A cysteine at the end of a strand, leading into a loop of glycine and threonine, marks this site on the lactose/cellobiose-specific IIB subunit of a bacterial phosphotransferase system. In this family, the cysteine carries the phosphoryl group destined for an incoming sugar.

The target sequence is: MKKILVACGTGMATSTMISEKIKGILEEKGIDCVINQCILSEIASNASNVDLIVTSMRVDEEYNAPVLLGTAFLTGINEEEATEKLLEILS

The starting design, a helical minibinder of 89 residues, is: GFEELENEIYEIFEDLWMIIASYAKMPKKERSKEELENLAKQVKDVKNELVDAINKANLSEKEKRKLLKEVKEEVDDQLEIVELIIKQQ

Predicted complex (target, then binder):
Amino acid sequence: MKKILVACGTGMATSTMISEKIKGILEEKGIDCVINQCILSEIASNASNVDLIVTSMRVDEEYNAPVLLGTAFLTGINEEEATEKLLEILS
Amino acid sequence: GFEELENEIYEIFEDLWMIIASYAKMPKKERSKEELENLAKQVKDVKNELVDAINKANLSEKEKRKLLKEVKEEVDDQLEIVELIIKQQ
């Protein structure tokens, strides 16, 4: 069971779209996951015990988990490369 | 204050990302190069407006530098993607 935190701005539309895309990719690969969502300013308080943080925008801060920029899952542009990184981090 | 402005900046770029994503998913024949060039101009105009707002804000120099860096990074990322979509036309 992989635990993923998806963080976006104050509207949750982009994090929901990113989350649905990631869930679909991982289901296709047979990887069980739980995805939680938060806003970017709340990553630190929500990042305990997660395997991956996916963000809608770049962040400079370091956390107790890897950070992956998730805009490719929103646009579909460069999605293959983003998927390779996603699977590598979760492997 | 700083938090309120940073959240406003996040919301503006989130809105732009949704517009960019809608064009990226649109069939090529339903979008035009002119519309995409106008989107790139919108991103640049938003950059200029945000830079001006940040410089006028009652914030410390450290806070201004952080927000200006965030704006620059997001604009560069958005323009890169818009240009890739234009090349696919």

All structures and effects on binding described here come from computation, and none has been measured.

The binder's first helix lays Glu14 against the target's Cys8 and Tyr10 against its Leu40 and Met57, then continues past the target's Leu74 and Thr75. The binder's third helix faces Met57, Arg58, Asp60 and Ile77. Each mutant is made from the running best, initially the starting design, and compared with it.

For this binder, E14R is predicted to hinder binding severely. The binder's Glu14 nestles against the target's Cys8, Gly9 and Met57 and hydrogen-bonds to its Thr14 and Ser56. With arginine, the model cannot place the binder reliably, so there are no new contacts to read. A long, positive side chain probably suits neither the space nor the hydroxyl donors of this pocket, and Glu14 stays.

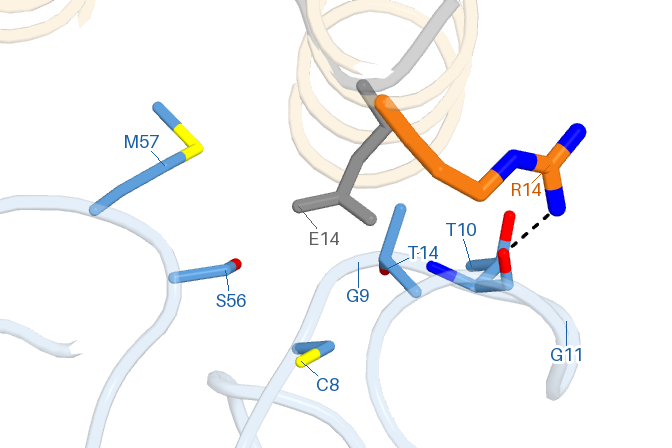
E14R beside the target's Cys8, Thr14, Ser56 and Met57, with the old side chain gray, the new one orange and target residues blue. In every panel, a dashed line is a polar contact in that particular model; the text follows the consensus of the predictions, so the two can differ.

E14D leaves the binder's predicted hold on the target tighter than that of the running best. Aspartate keeps the charge and the hydrogen bond to the target's Ser56, while trading the bond to its Thr14 for one to the Gly9 backbone. The shorter side chain may let the helix settle differently: the binder's Asn7 now bonds to Ser41 and its Phe13 reaches Met57, although some contacts with the target's Thr10 and Arg58 lapse. This mutant becomes the running best.

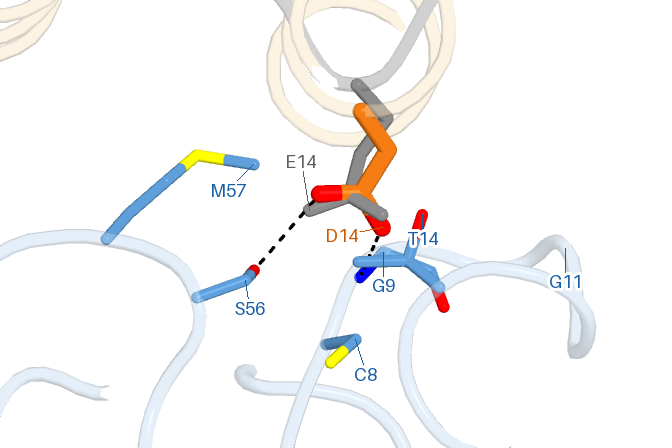
E14D among the target's Cys8, Gly9, Thr14 and Ser56.

Within the binder, the L84K change does not appreciably alter computed affinity for the target. Leu84, on the third helix, only grazes the target's Ile77 and Asn78. Lysine rests against Ile77 and hydrogen-bonds to Asn78, but such a peripheral bond may gain little over bonds to water. Leu84 is retained.

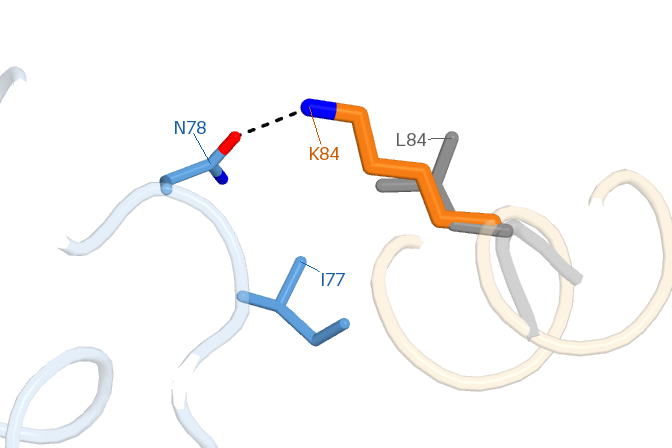
L84K next to the target's Ile77 and Asn78.

As far as binding the target goes, Y10M/F13E/E74W is predicted to be strongly detrimental. The binder's Met10 meets Leu40 and Met57 as tyrosine does, and its Trp74 adds contact with Arg58, including a backbone hydrogen bond. Glu13, however, largely gives up the contact of Phe13 with the target's Met57, and the Asn7 bond to Ser41 disappears. Replacing a ring with a charge beside methionine is plausibly costly, but the mutant isolates none of its mutations and is discarded.

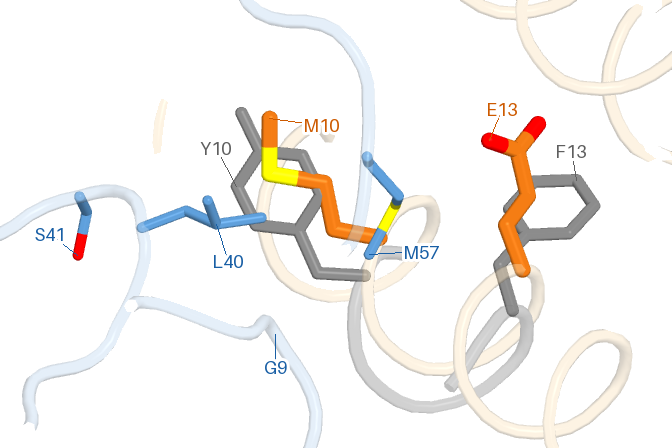
Y10M and F13E near the target's Leu40, Ser41 and Met57.

For this binder, E11S/K25H/V46T is modelled as roughly binding-neutral. Serine gives up the hydrogen bond from the binder's Glu11 to the target's Thr10, while histidine preserves the bond from Lys25 to the target's Leu74 backbone. Position 46, on the binder's second helix, makes no lasting contact with either side chain. The Glu11 bond appears dispensable, and the running best stands.

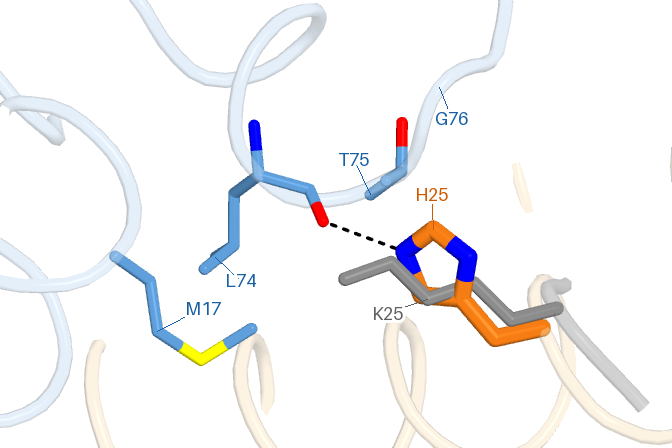
K25H beside the target's Leu74 and Thr75.

Y10V/K25F/K66N loosens the binder's predicted hold relative to the running best. Val10 still touches the target's Leu40 and Met57 and adds Gly9. Phe25 leans on Thr75 but cannot donate a side-chain hydrogen bond to the target's Leu74, and Asn66 forfeits the salt bridge from the binder's Lys66 to Glu61. Phe13 also leaves Met57. Any of these losses could contribute, and the mutations are dropped.

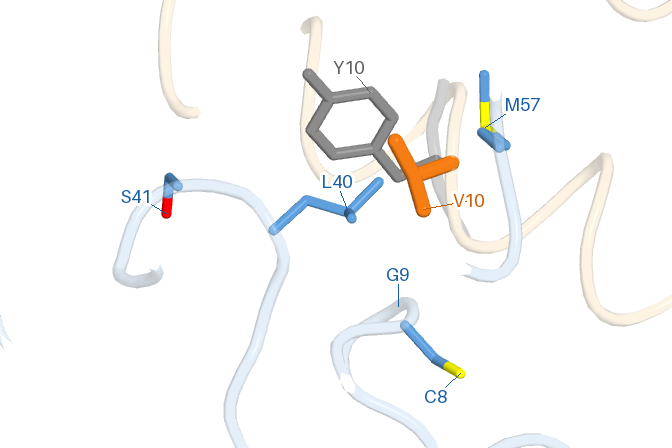
Y10V against the target's Gly9, Leu40 and Met57.

The I85L change within the binder leaves its computed affinity about the same. Both isomers lie against the target's Ile77, which suggests that this hydrophobic contact is indifferent to where the side chain branches. Contacts gained between the third helix and Arg58 bring no clear benefit, and Ile85 remains.

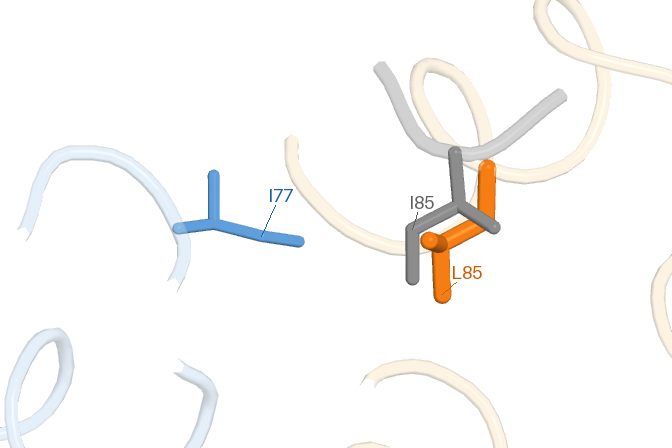
I85L alongside the target's Ile77.

For binding to the target, D77N is predicted to be detrimental. The binder's Asp77 forms a salt bridge with the target's Arg58, whereas asparagine, similar in size but neutral, scarcely reaches it. The Lys66 bridge to Glu61 is lost as well. Since the shape changes so little, charge is the likely reason for the decline, and Asp77 is kept.

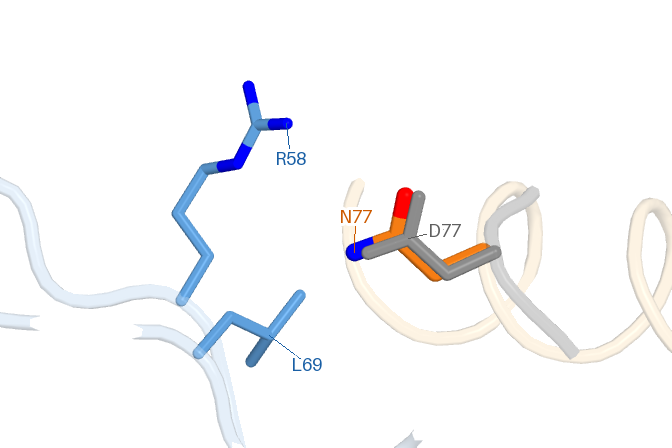
D77N facing the target's Arg58.

For this binder, D14A/A24S/E73Q is expected to hinder binding greatly. Ser24 adds a hydrogen bond to the target's Thr75 backbone, and Gln73 removes a negative charge close to Asp60. Ala14, though, abandons Cys8 and Met57 and loses the bonds to Gly9 and Ser56. The emptied pocket is the likeliest cause, given how sensitive position 14 is to single mutations, but the others may share in it. None is adopted.

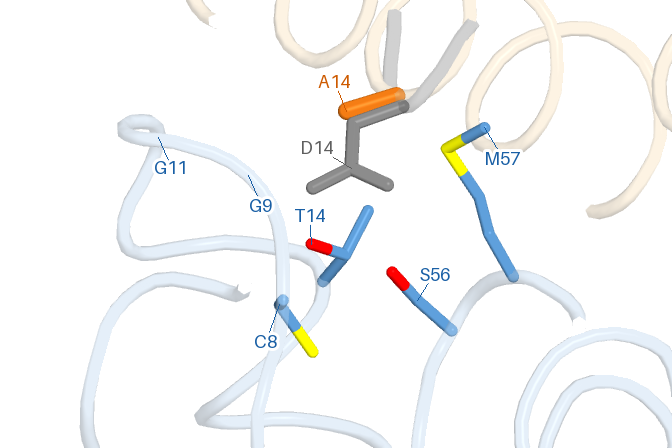
D14A near the target's Cys8, Gly9, Thr14 and Ser56.

N7S/D14E/V43I leaves the modelled hold looser than in the running best. The binder's Ser7 loses the Asn7 bond to Ser41, and position 43 stays clear of the target. Glu14 bonds extensively, to the backbone of the target's Gly9, Thr10 and Gly11 and to its Thr14 and Ser56, yet the binder's Phe13 and Lys66 lose their partners. A richer local network may come at the expense of fit elsewhere, in keeping with the earlier preference for aspartate. The running best is unchanged.

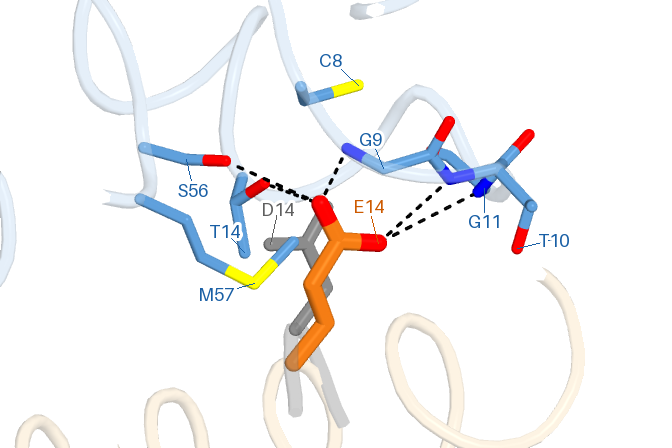
D14E with the target's Gly9, Thr10, Gly11, Thr14 and Ser56.

Made alone within the binder, the K25H change has essentially no effect on predicted affinity. Histidine again replaces lysine as the hydrogen-bond partner of the target's Leu74 backbone. A donor seems sufficient here, without a full positive charge, and Lys25 is left in place.

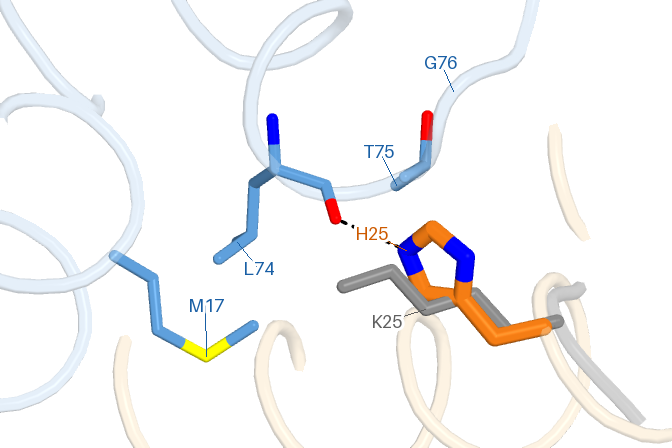
K25H near the target's Met17, Leu74 and Thr75.

As far as binding the target goes, Y10M/W17V/E74W is computed to be beneficial. The binder's Met10 takes over the contacts with Leu40 and Met57, while its Trp74 lies against Met57 and hydrogen-bonds to the Arg58 backbone. Val17 keeps the target's Leu74 but releases Thr71 and Thr75, which the larger Trp17 reaches. The earlier mutant sharing Y10M/E74W fares far worse, so keeping Phe13, introducing Val17, or both must account for the difference. All three mutations enter the new running best.

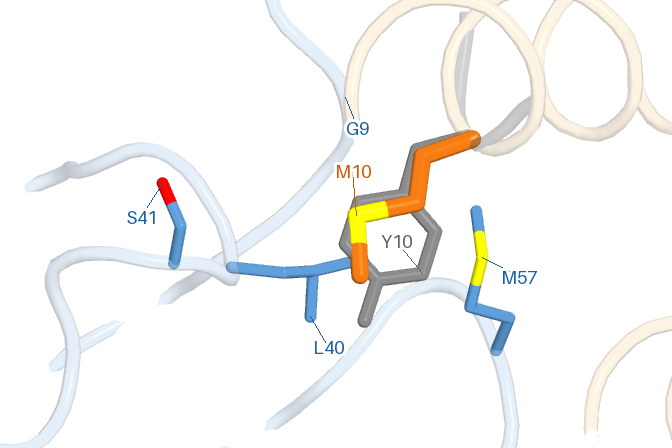
Y10M beside the target's Leu40 and Met57.

For this binder, the reversion W74E is predicted to hinder binding. Glutamate still touches the target's Met57 but lacks the hydrogen bond to the Arg58 backbone, and the binder's Val17 slips away from the target's Leu74. An indole offers both a broad nonpolar face and an NH donor, which probably suits this loop better than a carboxylate. Trp74 stays.

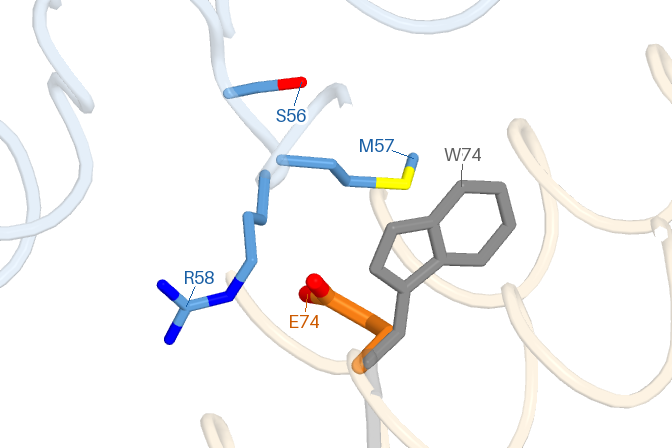
W74E next to the target's Met57 and Arg58.

E11N leaves the binder's expected hold much as it is in the running best. Asparagine keeps the hydrogen bond to the target's Thr10 and adds one to its backbone, while the binder's Asn7 loses Ser41. These shifts may cancel, or position 11 may simply matter little, as the earlier serine suggests. Glu11 is retained.

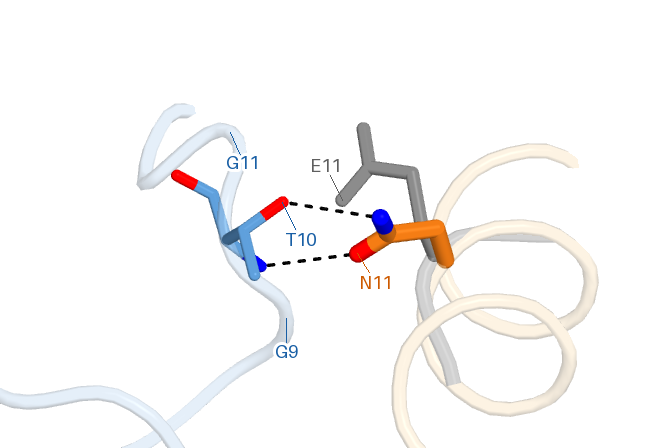
E11N by the target's Gly9, Thr10 and Gly11.

Within the binder, the M10Y change sharply decreases predicted affinity. Both side chains touch the target's Leu40 and Met57, so the local contacts do not explain the size of the effect. The binder's Trp74 does lose its bond to the Arg58 backbone, hinting that a rigid ring crowds the arrangement around Met57 where flexible methionine adapts. Met10 is kept.

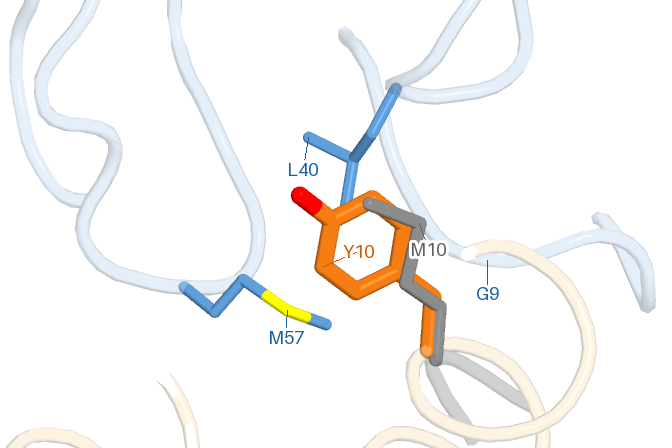
M10Y against the target's Gly9, Leu40 and Met57.

Where binding is concerned, N7Q/M10Y/E11S is modelled as strongly detrimental. Gln7 lacks the bond to the target's Ser41, Ser11 only brushes its Thr10, and the binder's Tyr10 adds contact with Gly9. The salt bridge from Lys66 to Glu61 also breaks. M10Y alone causes a comparable decline, so the other mutations evidently offer no rescue, and the mutant is set aside.

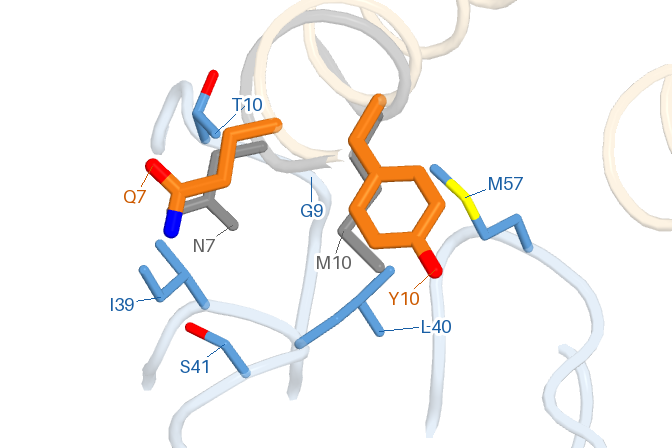
M10Y and N7Q near the target's Gly9, Thr10, Leu40 and Ser41.

For this binder, N7Q/M10Y/W74E is predicted to hinder binding. Gln7 here bonds to the target's Ser41 and Gly9 backbone, Tyr10 keeps Leu40 and Met57, and Glu74 loses the bond to Arg58. The decline is milder than with M10Y alone. Tyrosine may be easier to accommodate without the bulky Trp74 also at Met57, although Gln7 could contribute. The running best stands.

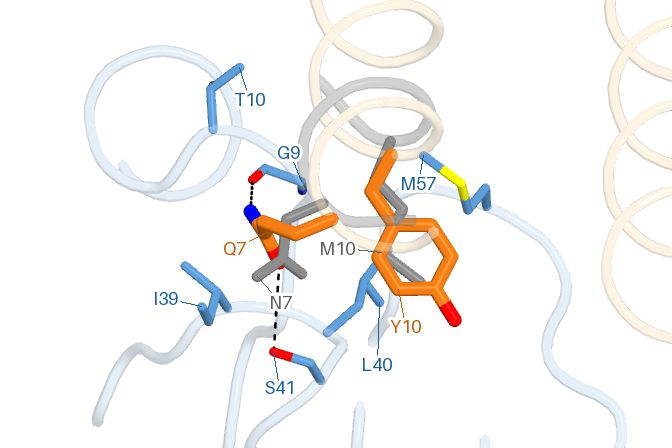
M10Y and N7Q with the target's Gly9, Leu40, Ser41 and Met57.

The best design overall carries Y10M/E14D/W17V/E74W. It is predicted to bind better than the starting design, with a confidently modelled interface.

Its sequence is: GFEELENEIMEIFDDLVMIIASYAKMPKKERSKEELENLAKQVKDVKNELVDAINKANLSEKEKRKLLKEVKEWVDDQLEIVELIIKQQ

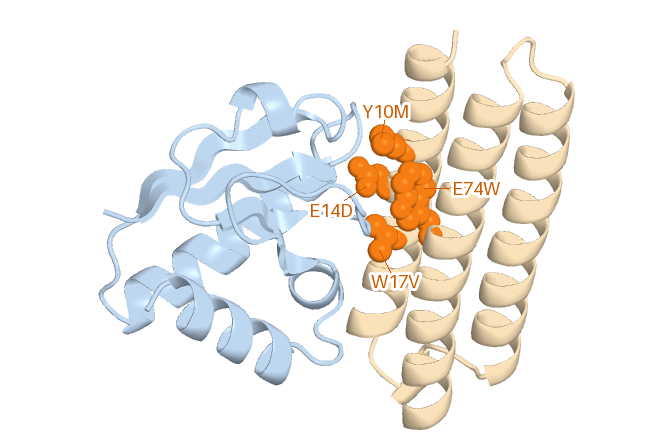
The final complex, with the target pale blue, the binder pale orange and the side chains that differ from the start as orange spheres.

The predictions favor, above all, a short acidic side chain at binder position 14, bonding to the target's Gly9 backbone and Ser56. Aspartate does better than glutamate, while arginine and the alanine-bearing mutant fare very poorly. Around the target's Met57, they favor hydrophobic cover from flexible Met10 and from Trp74, which also bonds to the Arg58 backbone. Phe13 probably belongs with this group, although it is never mutated alone, and neither is Val17. Binder position 77 is best kept acidic, opposite Arg58.

The margins appear more forgiving: the predictions accept various polar residues at binder position 11, lysine or histidine at 25, leucine or lysine at 84, and isoleucine or leucine at 85. They argue against a large positive residue in the cysteine pocket, tyrosine at 10 alongside Trp74, and neutralizing Asp77, and they give no assurance that an added hydrogen bond improves the interface.